# Mutating a minibinder against bat interleukin-32

The target is interleukin-32 isoform X1 from microbats (Microchiroptera), possibly a single domain of it, and the binder is a 92-residue helical miniprotein. Nothing here is measured: all structures and effects on binding come from computation.

Target sequence: MCYSKIAPEKIEKLRTNMHSHVDSFCDGLGSKGENQVRLELEKMEDQVCEDLHDVVEAECQNINQESAPLLLKEVQELRIRNRCREQTLDLETESPAAQQADETFFQKVRRLFQEMLQRLKGMWQKLWDWMKEKLAGLCSAMKSVWNMIERLFFNVVESFKNVFQDKGTPQSLVELQPHLGAL

Starting design: PSEDVKELDKLAKEVANTAAELKKAIRKGDKEKYEEVKKKLKYYKRKKKEFIKKAKEEKDEKEKKDLEENLEFFIFFIPRLEVVYNEAIKNL

Predicted starting complex, target first:
Amino acid sequence: MCYSKIAPEKIEKLRTNMHSHVDSFCDGLGSKGENQVRLELEKMEDQVCEDLHDVVEAECQNINQESAPLLLKEVQELRIRNRCREQTLDLETESPAAQQADETFFQKVRRLFQEMLQRLKGMWQKLWDWMKEKLAGLCSAMKSVWNMIERLFFNVVESFKNVFQDKGTPQSLVELQPHLGAL
Amino acid sequence: PSEDVKELDKLAKEVANTAAELKKAIRKGDKEKYEEVKKKLKYYKRKKKEFIKKAKEEKDEKEKKDLEENLEFFIFFIPRLEVVYNEAIKNL
Repeated sequence: MCYSKIAPEKIEKLRTNMHSHVDSFCDGLGSKGENQVRLELEKMEDQVCEDLHDVVEAECQNINQESAPLLLKEVQELRIRNRCREQTLDLETESPAAQQADETFFQKVRRLFQEMLQRLKGMWQKLWDWMKEKLAGLCSAMKSVWNMIERLFFNVVESFKNVFQDKGTPQSLVELQPHLGAL
Repeated sequence: PSEDVKELDKLAKEVANTAAELKKAIRKGDKEKYEEVKKKLKYYKRKKKEFIKKAKEEKDEKEKKDLEENLEFFIFFIPRLEVVYNEAIKNL
């Protein structure tokens, strides 16, 4: 079976791209409406999904090459299946009466981000299962990439909870601000 | 939501919007905006301390949780604004 290894510069570029997606989403968030937030999260979700499949596709092409045409075909089929996000997630149209009168804007943004992350986990599981069967040599590298993505996105959801309670928070959070006293 | 929770949500929006406005000011070279942001950062850090204390002293569990959640959003944006500000003053 072919032996493959993802180039470190491709991994670093992917990491940088994921951080850029999160930074772009957070920029100007205070002036965005709910509809724009939903649109930008959909774009981010699509881009993350495409980036992961693009890496897997590139690695299929790097395998010695009797299998590559079949694997590429299978990746494209999987990409199409992973785009189908409408089948079970139309909760906003089926439960509109549950609009939370008490939900602040940022509570809503966090909830929408959590929902996006759950969809991405589902997509990842499908990609992971396929890789375990067809490209086992790639699994370790791609798992490392996914863990980085999941931690980055989970930190958007969860790091605020830890800041107030100081549990599991990096020490630098407490010492970030030299005691300026300049108020 | 209570008035304190609404204030935290408003503060979070203000910090995030201030960061976006500062990025625009950097591109235009509007140095007067830099002093305004410096004053706002001091104000936001003071409000952070005030609301942390208020949340810790809150006895109603439901209100305390709402304060803590919205405080988390407010605190999240302060370091992001400060990074942009530090980049702005380096280019002076």

The starting design sits on its first and third helices. From helix 1, Asp9 hydrogen-bonds to the backbone of target Phe105 and Phe106, while Ala12 and Lys13 lie against target Phe106. From helix 3, Phe73, Phe76 and Phe77 cover a patch that includes target Cys26, Leu29, Phe106 and Phe160, and Arg80 forms salt bridges with target Asp23 and Asp27. Helix 2 reaches target Phe164.

## Round 1

The binder mutations are Ala19 to Gly, Glu32 to Ala and Ala55 to Val. Of the old residues, only Ala55 touches the target, at Phe164. Predicted binding is improved over the start, and all three carry forward.

None of the new residues keeps a lasting contact with the target, so the contacts do not explain the gain.

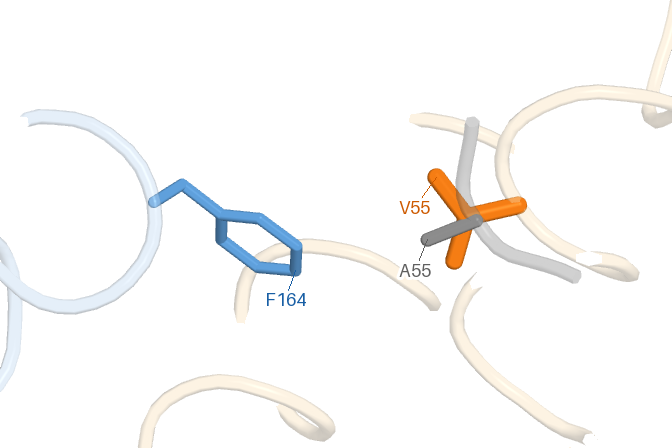
Binder Ala55 to Val beside target Phe164, with the old side chain in gray, the new in orange and the target in blue. Here and below, any dashes link polar atoms that lie close in one sampled model; the discussion ignores those that don't recur across predictions.

## Round 2

This round changes Lys56 to Leu on helix 2 and Leu71 to Val on helix 3, neither of which engages the target in the running best. The variant is far inferior by the score and is dropped.

It cannot be placed reliably on the target. Valine may weaken helix 3, since it favors helices less than leucine does, but neither mutation is isolated.

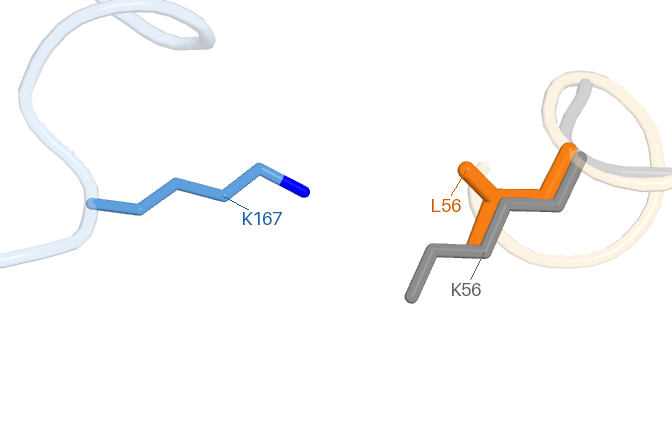
Binder Lys56 to Leu near target Lys167, overlaid on the earlier pose.

## Round 3

Ala12 to Leu, Phe73 to Tyr and Arg80 to Lys come together. Ala12 touches target Phe106; Phe73 nests among target Phe106, Gln107, Arg110 and Phe160; Arg80 pairs with target Asp23. Predicted affinity is much lower, and the running best stands.

No dependable binding mode emerges. Leucine and the added hydroxyl may crowd target Phe106, and lysine may lack arginine's reach.

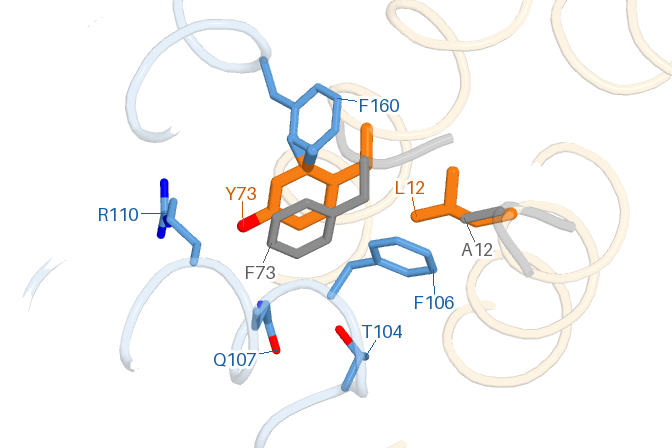
Binder Phe73 to Tyr and Ala12 to Leu among target Phe106, Gln107, Arg110 and Phe160.

## Round 4

Next are Lys45 to Gly, Asn70 to Tyr and Arg80 to Leu. Lys45, on helix 2, has no regular partner on the target, Asn70 hydrogen-bonds to target Thr104, and Arg80 bridges to target Asp23. Predicted binding is sharply reduced, so none is kept.

The new complex is too uncertain to read. Leucine cannot form a salt bridge, tyrosine may not fit asparagine's space, and glycine may loosen its helix.

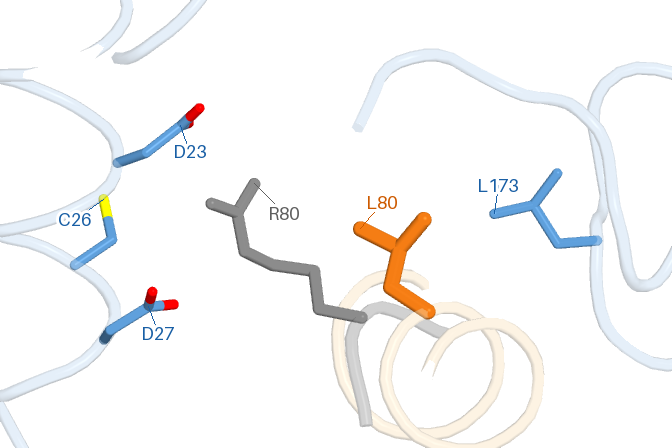
Binder Arg80 to Leu near target Asp23, Cys26 and Asp27, overlaid on the earlier pose.

## Round 5

Asp9 to Trp is paired with Phe73 to Val. Asp9 holds the backbone of target Phe105 and Phe106, and Phe73 contacts target Phe106, Gln107, Arg110 and Phe160. By the score, the pair is greatly inferior to the running best and is discarded.

The binder's position is unresolved. Tryptophan cannot accept hydrogen bonds as a carboxylate does, and valine fills less space than a ring; either could be responsible.

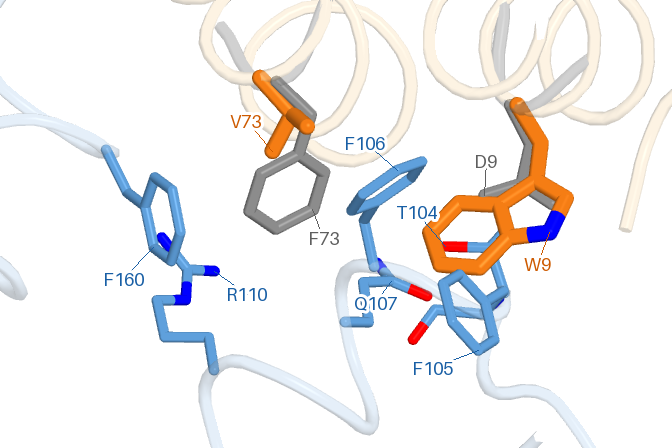
Binder Phe73 to Val and Asp9 to Trp around target Phe105, Phe106 and Phe160, overlaid on the earlier pose.

## Round 6

Helix 3 takes Glu68 to Pro, Phe76 to Ile and Glu82 to Arg. Only Phe76 engages the target, at Cys26, Ser159 and Phe160. The result is far lower predicted affinity, and the running best stays.

No trustworthy arrangement is found. Proline may disrupt the helix, and isoleucine may cover the patch less well.

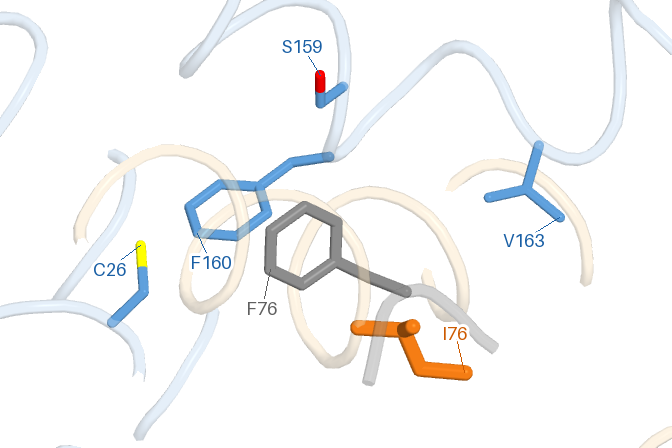
Binder Phe76 to Ile by target Cys26, Ser159 and Phe160, overlaid on the earlier pose.

## Round 7

The mutations are Val15 to Ala on helix 1 and Glu72 to Lys on helix 3. Val15 has no persistent target partner, while Glu72 rests against target Phe160 and Lys161. Predicted affinity is higher, and both join the running best.

Ala15 stays out of contact, and Lys72 lies along target Phe160 and Val163. Lysine's long hydrocarbon stem may suit these nonpolar neighbors better than glutamate does, though either mutation could account for the gain.

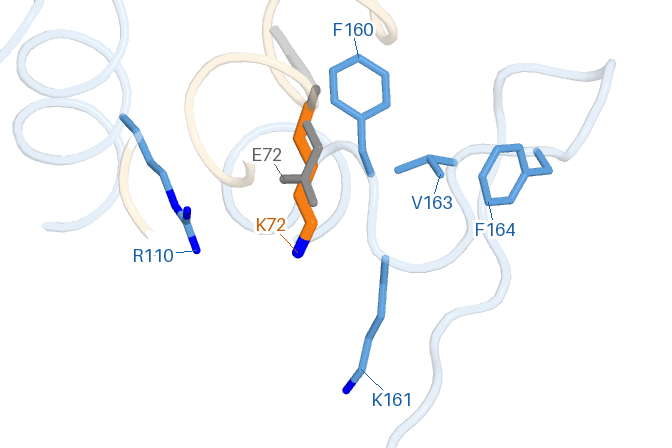
Binder Glu72 to Lys with target Phe160, Lys161 and Val163.

## Round 8

Pro79 to Glu alters a helix 3 residue that makes no sustained contact with the target. Predicted binding is greatly improved, and this becomes the running best.

Glu79 makes none either, so the benefit seems indirect. Proline lacks the backbone NH that a helix uses for hydrogen bonding, and replacing it plausibly steadies the segment carrying binder Phe76, Phe77 and Arg80.

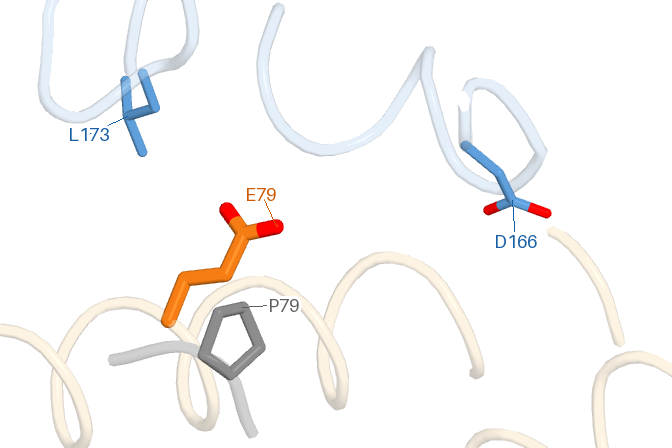
Binder Pro79 to Glu, shown with target Asp166 and Leu173.

## Round 9

This round combines Val55 to Phe, Glu69 to Leu and Lys72 to Trp. Val55 is out of contact, Glu69 hydrogen-bonds to target Gln107, and Lys72 bonds to the backbone of target Phe160 while also touching target Lys161 and Val163. The variant is far inferior by the score and is set aside.

The binder shifts: Leu69 meets target Gln107 and Arg110 without the hydrogen bond, Trp72 meets target Phe154, Val156 and Phe160, and Phe55 stays unengaged. Some contacts form elsewhere, but binder Lys13 loses its bond to the backbone of target Lys32, and binder Phe73 leaves target Gln107. The added hydrophobic bulk may force a poorer fit.

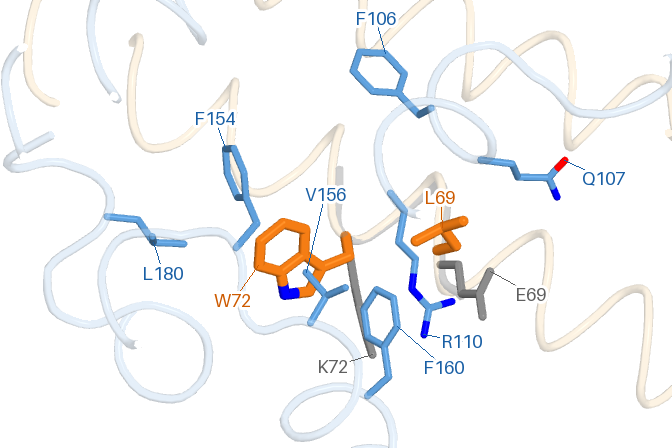
Binder Lys72 to Trp and Glu69 to Leu near target Gln107, Arg110, Phe154, Val156 and Phe160, with the old binder overlaid on the new pose.

## Round 10

Ala12 to Tyr replaces the methyl group lying against target Phe106. Predicted affinity is much lower, so alanine stays.

The variant has no reliable placement. Helix 1 probably runs too close to the target here to admit a large side chain, which also fits leucine in round 3.

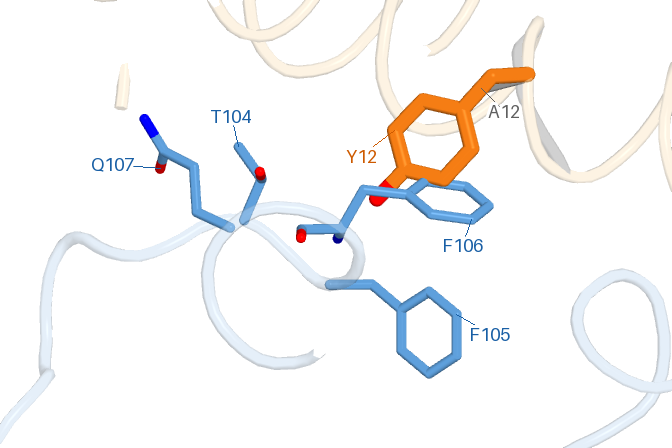
Binder Ala12 to Tyr beside target Phe105 and Phe106, overlaid on the earlier pose.

## Round 11

The mutations are Ala12 to Trp, Ala16 to Lys and Arg80 to Asn. Ala12 touches target Phe106, Ala16 grazes target Asp27 and Gly30, and Arg80 bridges target Asp23 and Asp27 while leaning on target Cys26. Predicted binding is heavily reduced, and none is retained.

How this variant docks is unclear. Crowding at position 12 could suffice, but lysine also adds bulk, and short, neutral asparagine cannot replace the salt bridges.

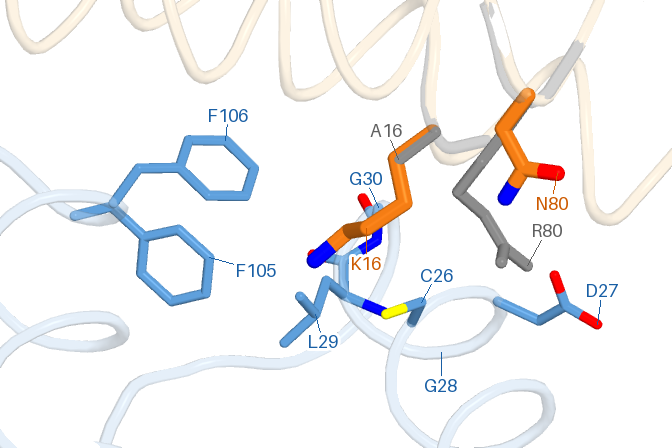
Binder Arg80 to Asn and Ala16 to Lys near target Cys26, Asp27 and Gly30, overlaid on the earlier pose.

## Round 12

Helix 3 receives Glu69 to Val, Asn70 to Met and Phe77 to Val. Glu69 and Asn70 hydrogen-bond to target Gln107 and Thr104 respectively, and Phe77 covers target Cys26, Leu29 and Phe106. The running best is far superior by the score and remains.

The variant's contacts cannot be trusted. Losing the polar groups, the ring or both may explain the result.

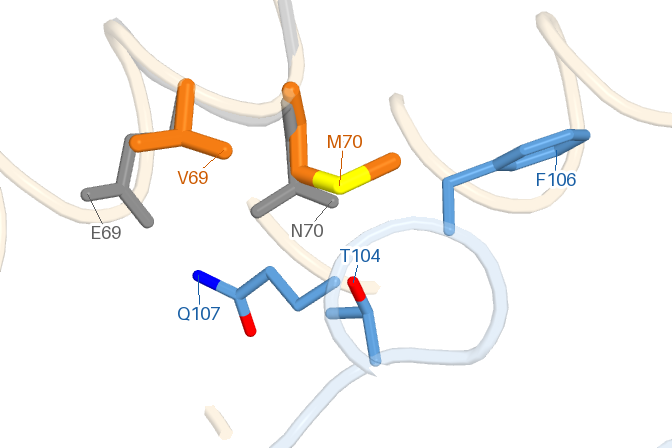
Binder Glu69 to Val and Asn70 to Met by target Thr104, Phe106 and Gln107, overlaid on the earlier pose.

## Round 13

Lys72 to Gly removes the side chain that bonds to the backbone of target Phe160 and also touches target Lys161 and Val163. Predicted binding is essentially unchanged, and the running best keeps lysine.

Gly72 only brushes target Ser159, Phe160 and Val163, and binder Lys13 loses its bond to the backbone of target Lys32. These lysine contacts apparently add little, so the gain in round 7 may owe more to removing glutamate or to Val15 to Ala.

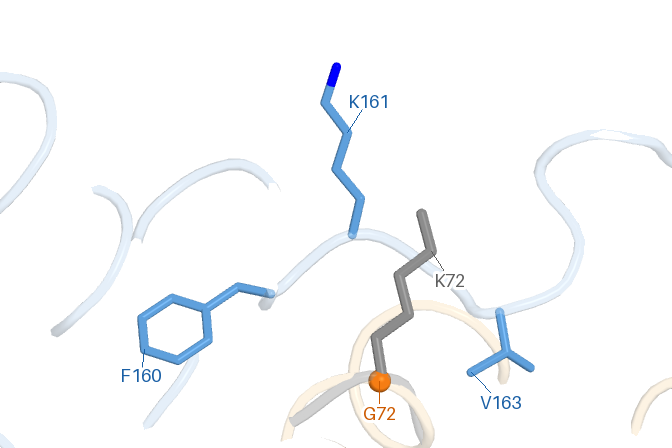
Binder Lys72 to Gly near target Phe160, Lys161 and Val163, with the old binder overlaid on the new pose.

## Round 14

Lys72 to Ser accompanies Arg80 to Met and Glu87 to Tyr. Lys72 contacts target Phe160, Lys161 and Val163, Arg80 pairs with target Asp23 and Asp27, and Glu87 has no consistent target partner. Predicted affinity is far lower, and the set is dropped.

No clear docking results. Since position 72 tolerates glycine, the lost charge at position 80 is the likelier cause, although the other mutations are not ruled out.

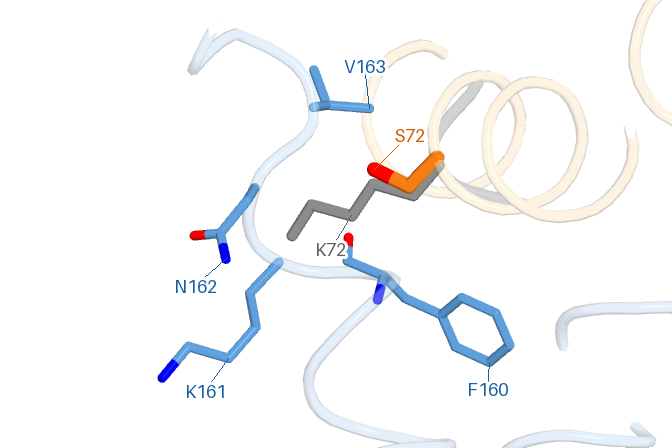
Binder Lys72 to Ser near target Phe160, Lys161 and Val163, overlaid on the earlier pose.

## Round 15

Phe73 to Ile replaces the ring set among target Phe106, Gln107, Arg110 and Phe160. Predicted binding is reduced, and phenylalanine stays.

Ile73 keeps both target phenylalanines but loses target Gln107 and Arg110, and binder Asn70 no longer fits closely against target Thr104. Hydrophobicity seems to do part of the job, with the ring's breadth supplying the rest.

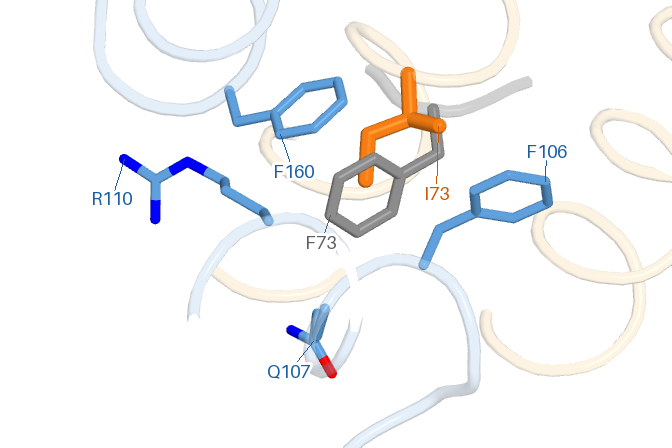
Binder Phe73 to Ile among target Phe106, Gln107, Arg110 and Phe160.

## The final design

The overall best comes from round 8 and has much higher predicted affinity than the start, with a confidently modelled interface. It carries Val15 to Ala, Ala19 to Gly, Glu32 to Ala, Ala55 to Val, Glu72 to Lys and Pro79 to Glu.

Final design: PSEDVKELDKLAKEAANTGAELKKAIRKGDKAKYEEVKKKLKYYKRKKKEFIKKVKEEKDEKEKKDLEENLKFFIFFIERLEVVYNEAIKNL

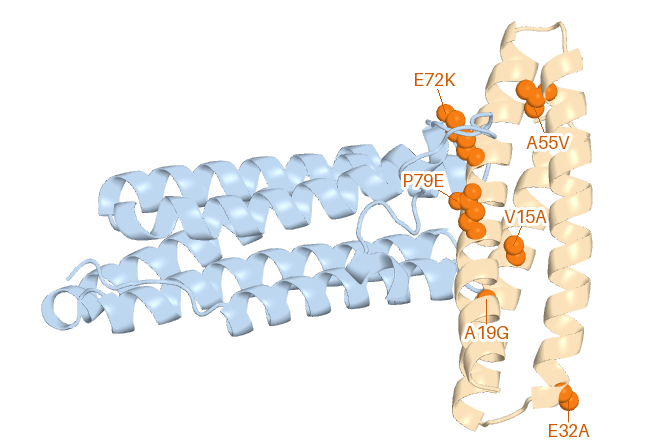
The whole final complex, with the target in pale blue, the binder in pale orange and side chains that differ from the start as orange spheres.

## What this target wants

The predictions favor an aromatic face on helix 3, with binder Phe73, Phe76 and Phe77 covering target Cys26, Leu29, Phe106 and Phe160, and a small residue at binder position 12 beside target Phe106. Single mutations support Ala12 and Phe73; the other two rings change only in combinations.

Around this core, the favored designs keep binder Asp9 on the backbone of target Phe105 and Phe106, binder Glu69 and Asn70 hydrogen-bonded to target Gln107 and Thr104, and binder Arg80 paired with target Asp23 and Asp27. That evidence also comes from combinations, though every variant replacing Arg80 fares much worse. Binder position 72 can lose its side chain at little predicted cost.

The predictions argue against bulk at position 12, a smaller side chain at 73 and proline at 79. Glutamate at 79 gives the largest predicted gain without a lasting contact of its own, which suggests that this target favors a regular helix behind the residues that touch it.